# Changing a minibinder against an FMN-binding protein, one residue at a time

The target is an FMN-binding protein from Actinomycetes.

Target sequence: MTRTVKGSVVQTQFGPVQVQVTLNGNKITTIKALQTPQGGRSSWINKQAVPYLVQQTLTAQSAAIQGVGGATYTTEGWITSLQSALSK

Starting binder sequence: NEKAILKRAAIEVPLIIFEILDTIELVAKNGASAYPTAIKQFKATVKSIKGVQNRIKNSNSKLGKRLYRILSILLKLAEKLIAELEKKLQ

The predicted pose of the binder on its target:
Amino acid sequence: MTRTVKGSVVQTQFGPVQVQVTLNGNKITTIKALQTPQGGRSSWINKQAVPYLVQQTLTAQSAAIQGVGGATYTTEGWITSLQSALSK
Amino acid sequence: NEKAILKRAAIEVPLIIFEILDTIELVAKNGASAYPTAIKQFKATVKSIKGVQNRIKNSNSKLGKRLYRILSILLKLAEKLIAELEKKLQ
Repeated sequence: MTRTVKGSVVQTQFGPVQVQVTLNGNKITTIKALQTPQGGRSSWINKQAVPYLVQQTLTAQSAAIQGVGGATYTTEGWITSLQSALSK
Repeated sequence: NEKAILKRAAIEVPLIIFEILDTIELVAKNGASAYPTAIKQFKATVKSIKGVQNRIKNSNSKLGKRLYRILSILLKLAEKLIAELEKKLQ
């Protein structure tokens, strides 16, 4: 059974982070960033980091991911929002 | 795979530089009220640097060795900034 769930909006010092996951049964089939911090270096950082966070999430099938070096607040917000989505 | 590891590290090094700059700017903008947050952020950056260094430490490529040296410089900078901010909190 396929369902799509939004995680919590996590406020960081550089702006909000929120993910959306699509699950088929217990498998995460898709995850995408609904919100990432915007402006200046944040936009570029998140453009580089988000593809790695997606891949790590799909591989791990959980919020227990390594993250991306140099994208600390986006990684932490991603993990927190993902944990929220998976609890629903 | 060494090729994918080096590609990732080549992306992460500029991200680490930008994260350090953003944290420096947070302190410059907010002053002493930002010190605990900046210390926490720089400590997370140190962990990121060490993580990338560990993944590339055995690389025989010119790029891998260069990235490792850059990360060593960034590590020393971040550790110095942590120490200076912690001293200011005392």

Every structure and binding outcome described here comes from computational prediction, not from measurement.

Trial 1. The first change is Leu15 to Ile, in the binder's first helix, where leucine touches the target's Trp44, Ile45, Gln48 and Gly70. Introduced into this binder, it is predicted to improve binding, and the variant becomes the current lead. Isoleucine trades Gln48 for target Ala71, and binder Ser48 gains a hydrogen bond to the Gly70 backbone. A hydrophobic side chain of the same size, branching closer to its backbone, may seat better against this target loop.

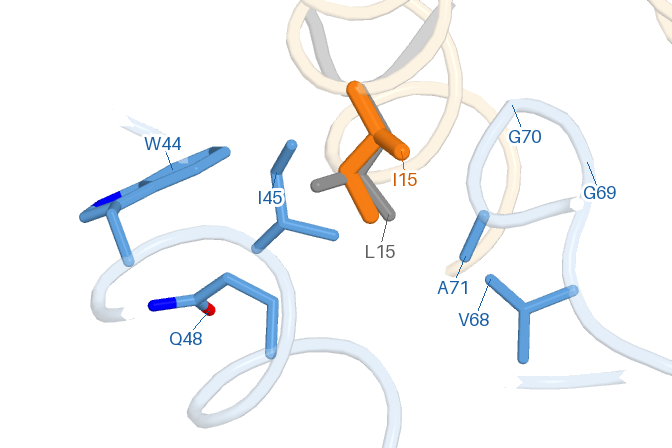
Leu15 to Ile, with the old side chain in gray, the new one in orange, and target residues including Trp44, Ile45, Gly70 and Ala71 in blue. Each close-up shows one of several predicted models, with close polar atoms joined by dashes; the description keeps to bonds found in a majority of the models.

Trial 2. Ile16 to Leu alters the next binder residue, which rests against target Gly69 and Gly70. The predicted effect on binding is strongly negative, so Ile16 stays. Leucine reaches both glycines, but binder Ala44 loses touch with target Thr72, and binder Ser48 loses its bond to Gly70. Glycines offer only backbone to lean on, so a differently shaped side chain here may shift the binder's second helix.

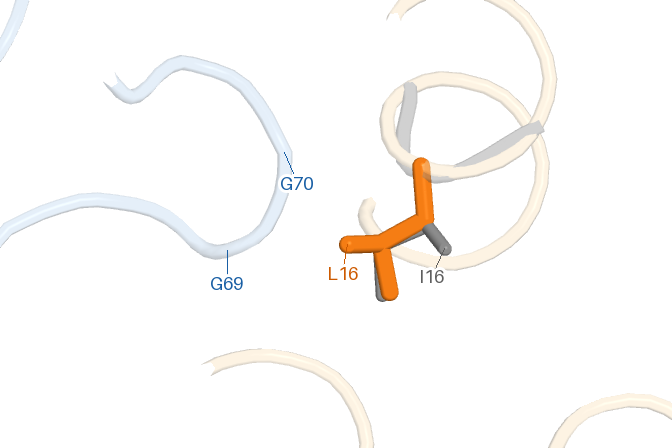
Ile16 to Leu, beside target Gly69 and Gly70.

Trial 3. Phe18 to Asp replaces a first-helix ring lying against target Arg41, Trp44 and Ile45. The variant's modelled grip is looser than before, and it is dropped. Aspartate touches the same residues and adds a salt bridge to Arg41. That charge pair probably cannot repay the loss of a broad nonpolar surface fitted to Trp44 and Ile45.

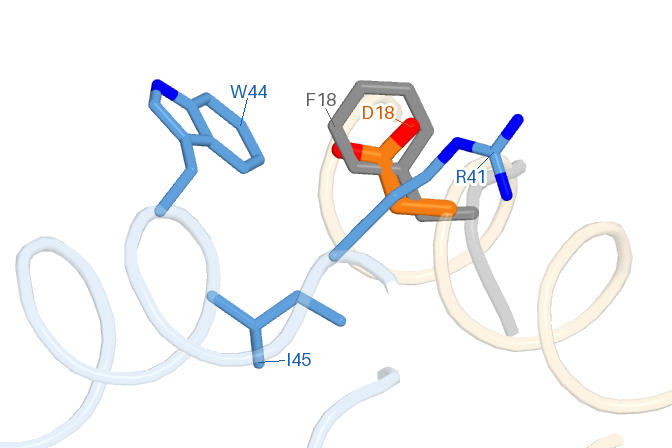
Phe18 to Asp, with target Arg41, Trp44 and Ile45.

Trial 4. Ile16 to Tyr returns to the binder position facing target Gly69 and Gly70. Applied to the current lead, it yields a far looser binder in the prediction and is discarded. Tyrosine still meets both glycines, but contacts rearrange elsewhere: binder Arg8, Ile11 and Ala44 part from target Tyr52, Gln48 and Thr72, respectively. Together with the leucine result, this suggests that isoleucine's particular shape helps set how the binder sits.

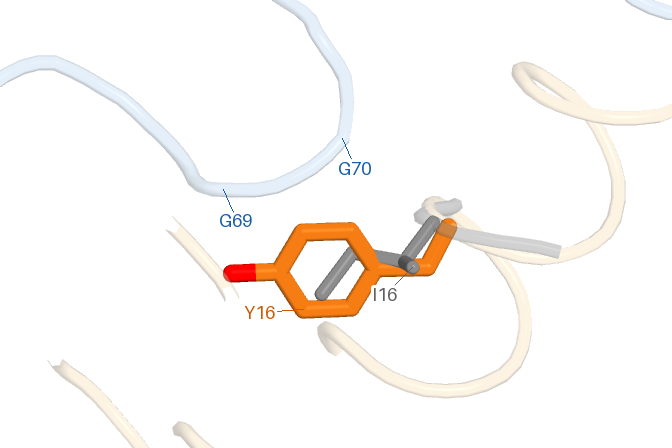
Ile16 to Tyr, beside target Gly69 and Gly70.

Trial 5. Lys7 to Val changes a first-helix residue with no consistent target contact. The resulting sequence is predicted to bind about as tightly as the current lead, which keeps Lys7. Valine only grazes target Tyr52, so the position is probably too peripheral for either side chain to matter much.

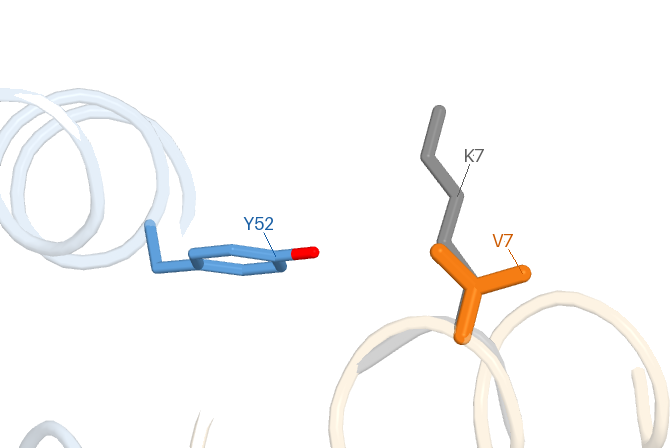
Lys7 to Val, with target Tyr52.

Trial 6. Glu12 to Gln removes the charge from a first-helix residue that lies against target Gly69 and hydrogen-bonds to its backbone. The computed verdict on binding is strongly unfavorable, and Glu12 stays. Glutamine loses the bond and merely brushes target Val68 and Gly69, while binder Ile16 also slips off Gly69. A carboxylate is a stronger acceptor for a backbone NH than a neutral amide is, which may explain the high cost of so small a change.

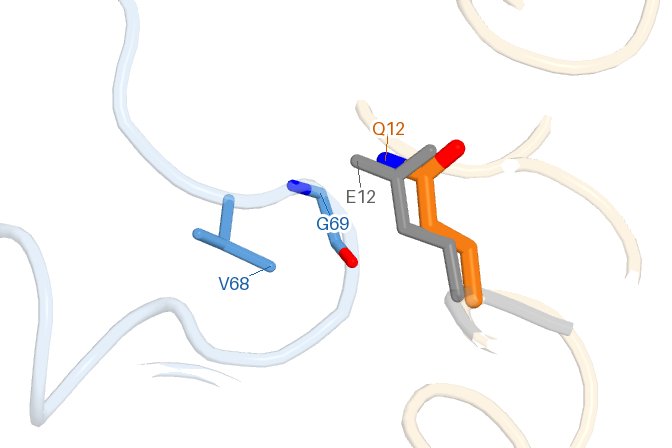
Glu12 to Gln, with target Val68 and Gly69.

Trial 7. Gln41 to Tyr moves to the binder's second helix, where glutamine touches and hydrogen-bonds to target Tyr73. In this binder, the change has essentially no predicted effect on binding and is not carried forward. Tyrosine gives up the hydrogen bond but contacts target Gln13 as well as Tyr73. The added surface may roughly offset the lost bond.

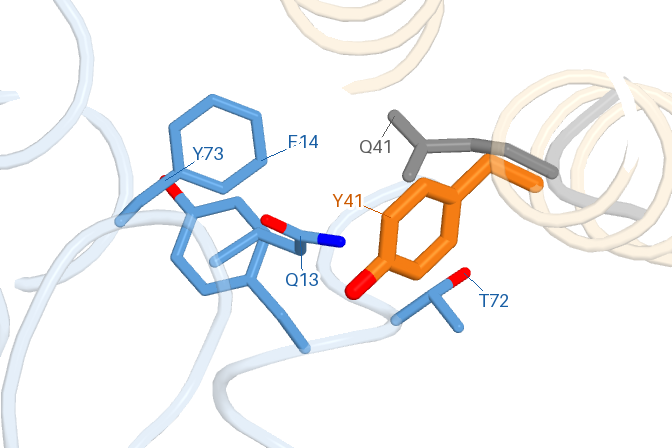
Gln41 to Tyr, with target Gln13, Phe14, Thr72 and Tyr73.

Trial 8. Ile15 to Arg puts a charge where the binder meets target Trp44, Ile45, Gly70 and Ala71. The computed effect on binding is sharply negative, and the current lead stands. The variant cannot be placed reliably on the target, so its contacts are unknown. A long, charged side chain is plausibly hard to accommodate in this largely nonpolar spot.

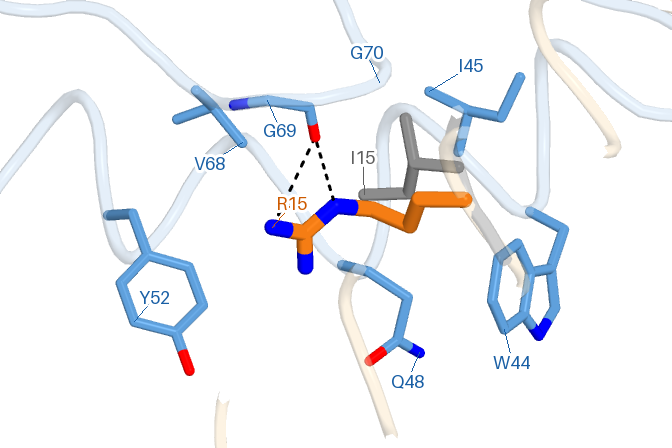
Ile15 to Arg, with target residues including Trp44, Ile45, Gln48 and Gly70.

Trial 9. Phe18 to Trp enlarges the binder ring that touches target Arg41, Trp44 and Ile45. This variant's predicted grip is much looser than before, so Phe18 remains. Tryptophan has the same partners, and the contacts do not explain the drop. Since aspartate also fares poorly, the site may need both phenylalanine's size and its nonpolar character.

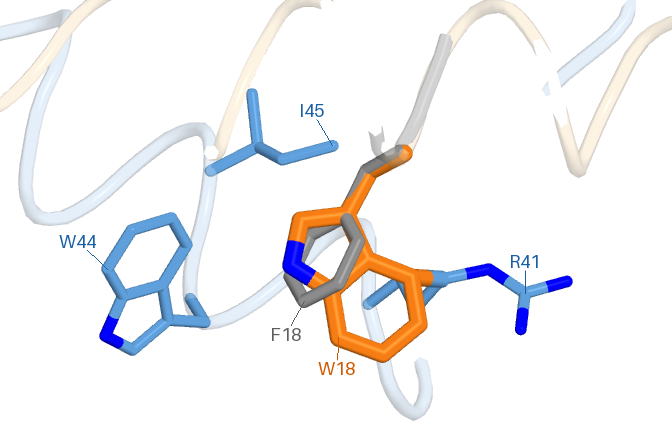
Phe18 to Trp, with target Arg41, Trp44 and Ile45.

Trial 10. Ser48 to Ala removes the hydroxyl from a second-helix residue that touches target Gly69 and hydrogen-bonds to the Gly70 backbone. The change is expected to yield a looser binder and is set aside. Alanine keeps the Gly69 contact but cannot form the bond, which is the likely cost.

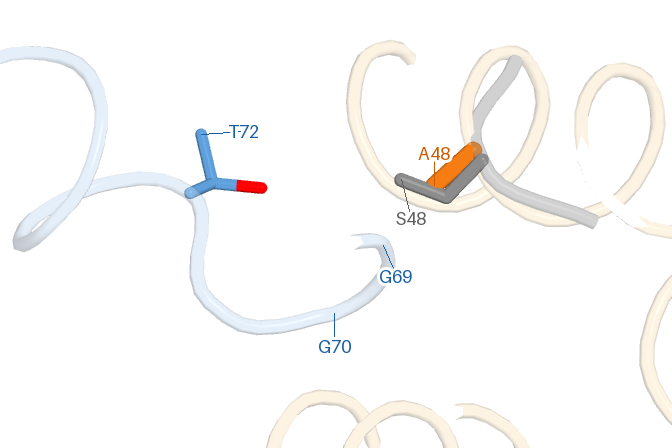
Ser48 to Ala, with target Gly69, Gly70 and Thr72.

Trial 11. Ile15 to Thr places a smaller, similarly branched residue where the binder contacts target Trp44, Ile45, Gly70 and Ala71. The sequence containing it binds more loosely in the prediction, and Ile15 is retained. Threonine reaches only Ile45 and Gly70. Branching alone seems insufficient: the variants at this position point to a need for nonpolar bulk in isoleucine's shape.

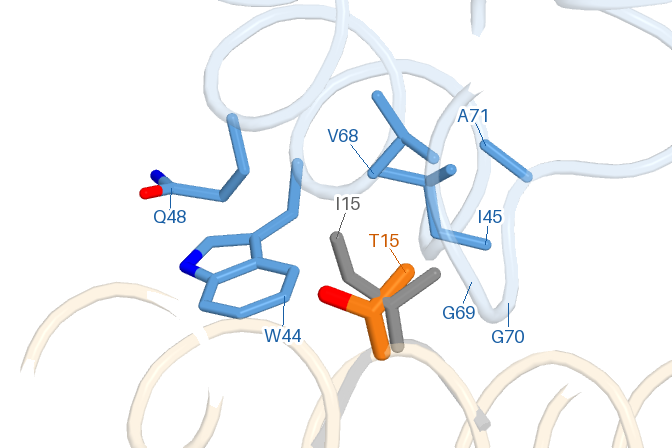
Ile15 to Thr, with target residues including Trp44, Ile45, Gly70 and Ala71.

Trial 12. Ala44 to Val adds bulk to a second-helix residue lying against target Thr72. The prediction for binding is highly unfavorable, so Ala44 stays. Valine still touches Thr72, but binder Ser48 loses its hydrogen bond to target Gly70. The extra methyl groups may prop the helix away from the target, disturbing a bond one turn along.

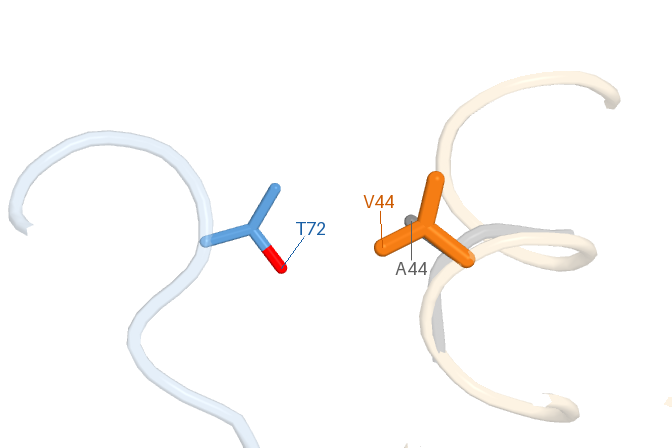
Ala44 to Val, beside target Thr72.

Trial 13. Leu26 to Phe changes a residue late in the first helix that contacts target Gln13. Introduced into the current lead, it leaves predicted binding about the same and is not adopted. Phenylalanine only skims Gln13, while binder Arg8 gains a hydrogen bond to target Gln66. This edge of the interface seems to have little preference between the two hydrophobic residues.

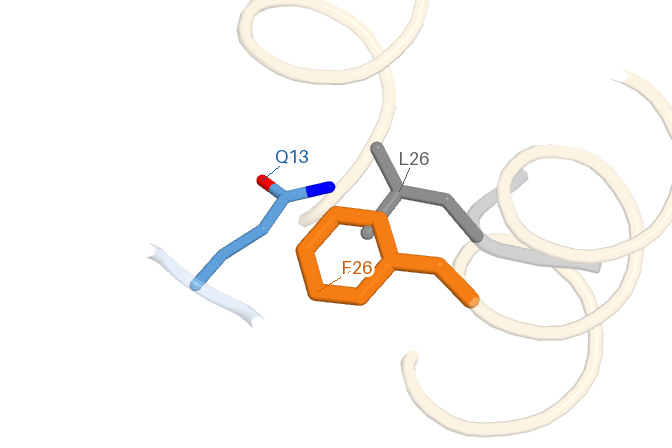
Leu26 to Phe, with target Gln13.

Trial 14. Asp22 to Tyr replaces a first-helix acid that touches target Phe14 and forms a salt bridge with target Arg41. The modelled effect on binding is negative, and Asp22 is kept. Tyrosine retains Phe14 and hydrogen-bonds to target Gln13, but the salt bridge disappears, as does binder Leu21's contact with Arg41. Pairing with that arginine appears to be worth more than the ring's new contacts.

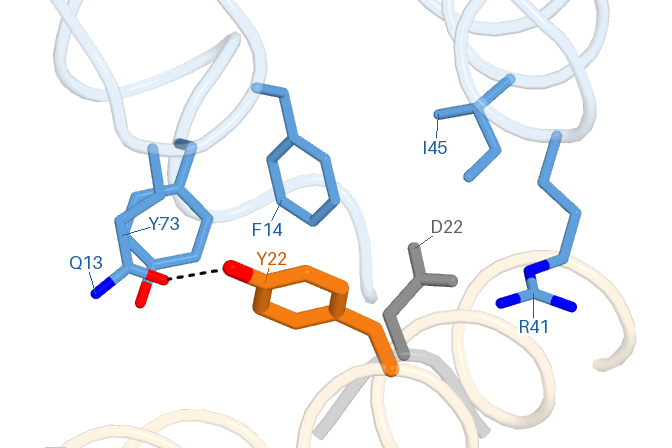
Asp22 to Tyr, with target residues including Gln13, Phe14 and Arg41.

Trial 15. Glu19 to Arg reverses the charge of a first-helix residue that touches target Gly70 and hydrogen-bonds to the backbone and side chain of target Thr72. The variant's predicted grip is tighter than before, and it becomes the current lead. Arginine finds different partners, lying against target Phe14 and Ile45 and hydrogen-bonding to target Ser42. Binder Gln41 also gains a bond to target Gln13, although binder Ile15, Ile16 and Ala44 lose target Trp44, Gly70 and Thr72, respectively. Arginine's long stem can cover nonpolar surface while its tip donates a hydrogen bond, a combination that may outweigh those losses.

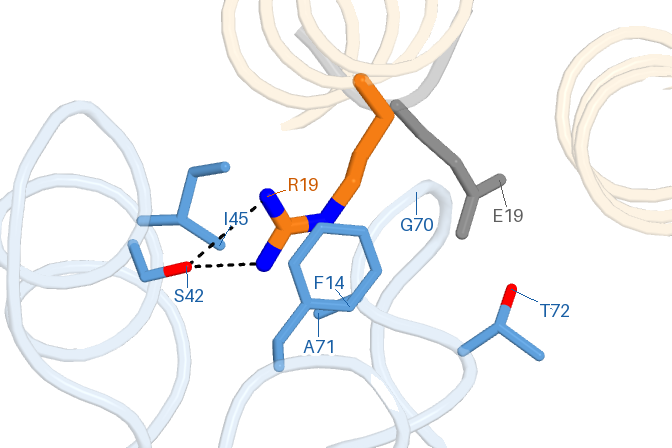
Glu19 to Arg, with target residues including Phe14, Ser42, Ile45 and Thr72.

Trial 16. Arg8 to Lys alters a first-helix residue that leans on target Tyr52 and hydrogen-bonds to target Gln66 and the Gly67 backbone. Applied to this design, it yields a binder computed to be tighter, which takes over as the current lead. Lysine preserves those interactions and adds target Val68. On the second helix, binder Ser48 gains a hydrogen bond to target Thr72, and binder Arg55 reaches Gln66. The slimmer cation may let both helices settle closer to the loop.

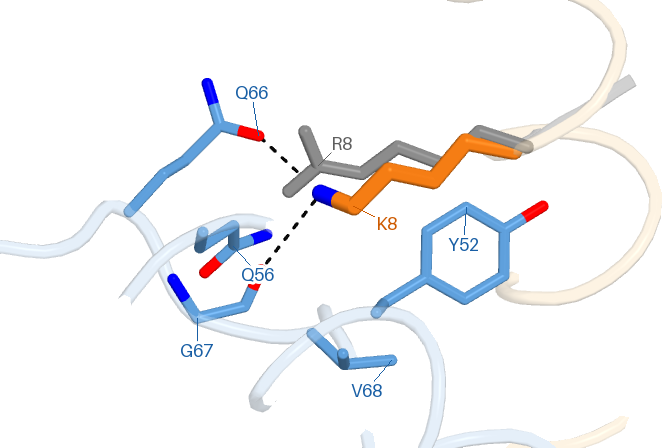
Arg8 to Lys, with target residues including Tyr52, Gln66, Gly67 and Val68.

Trial 17. Ile11 to Lys puts a charge at a first-helix position touching target Gln48. The new sequence is predicted to bind far more loosely, so Ile11 stays. Lysine contacts target Tyr52 instead. Despite some new contacts elsewhere, binder Lys8 and Ile15 lose target Val68 and Ala71, respectively, and binder Arg19 loses its bond to target Ser42. These contacts arrived with the accepted changes, suggesting that a long, charged side chain here unsettles the wider fit.

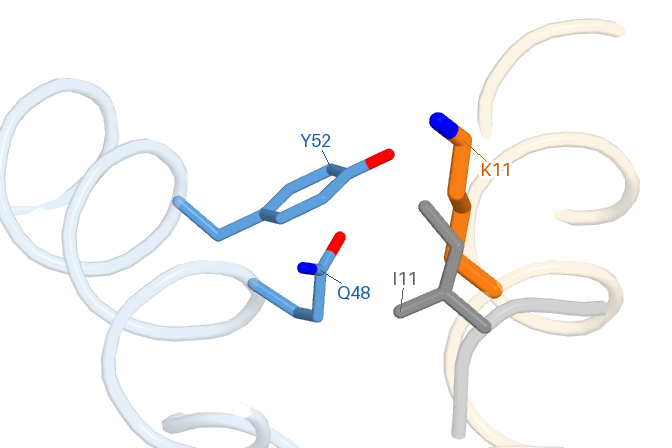
Ile11 to Lys, with target Gln48 and Tyr52.

The best design overall comes from trial 16 and carries Leu15 to Ile, Glu19 to Arg and Arg8 to Lys. It is predicted to bind far better than the starting design, and its interface is modelled with confidence.

Final binder sequence: NEKAILKKAAIEVPIIIFRILDTIELVAKNGASAYPTAIKQFKATVKSIKGVQNRIKNSNSKLGKRLYRILSILLKLAEKLIAELEKKLQ

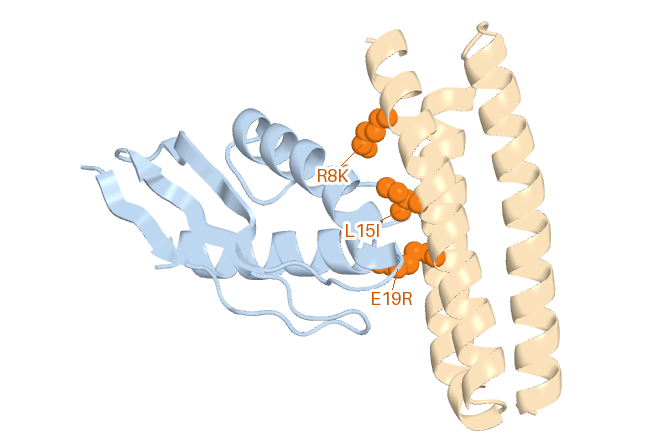
The final complex, with the target in pale blue, the binder in pale orange, and the changed side chains Lys8, Ile15 and Arg19 as orange spheres.

The predictions favor a binder that fits closely against the target's glycine-rich loop from Gln66 to Ala71 and hydrogen-bonds to its backbone. On the binder, that means a slim cation at position 8, a carboxylate at 12 and a small hydroxyl-bearing residue at 48. Isoleucine is the preferred residue among those tried at 11, 15 and 16, and position 44 does better kept small.

Against the target helix bearing Arg41, Ser42, Trp44 and Ile45, the predictions favor phenylalanine at binder position 18 and arginine at 19. They also favor an acid at 22 to pair with target Arg41, which binder Glu25, left untested, engages as well. Binder positions 7, 26 and 41 tolerate the single change tried at each.

The changes to avoid, by these predictions, are extra bulk at binder positions 16, 18 or 44, different branching at 16, polar or charged replacements for the hydrophobic residues at 11, 15 and 18, and removal of the bonding groups at 12, 22 and 48. A new contact is no guarantee of tighter predicted binding, so each change is best judged by what happens across the whole interface.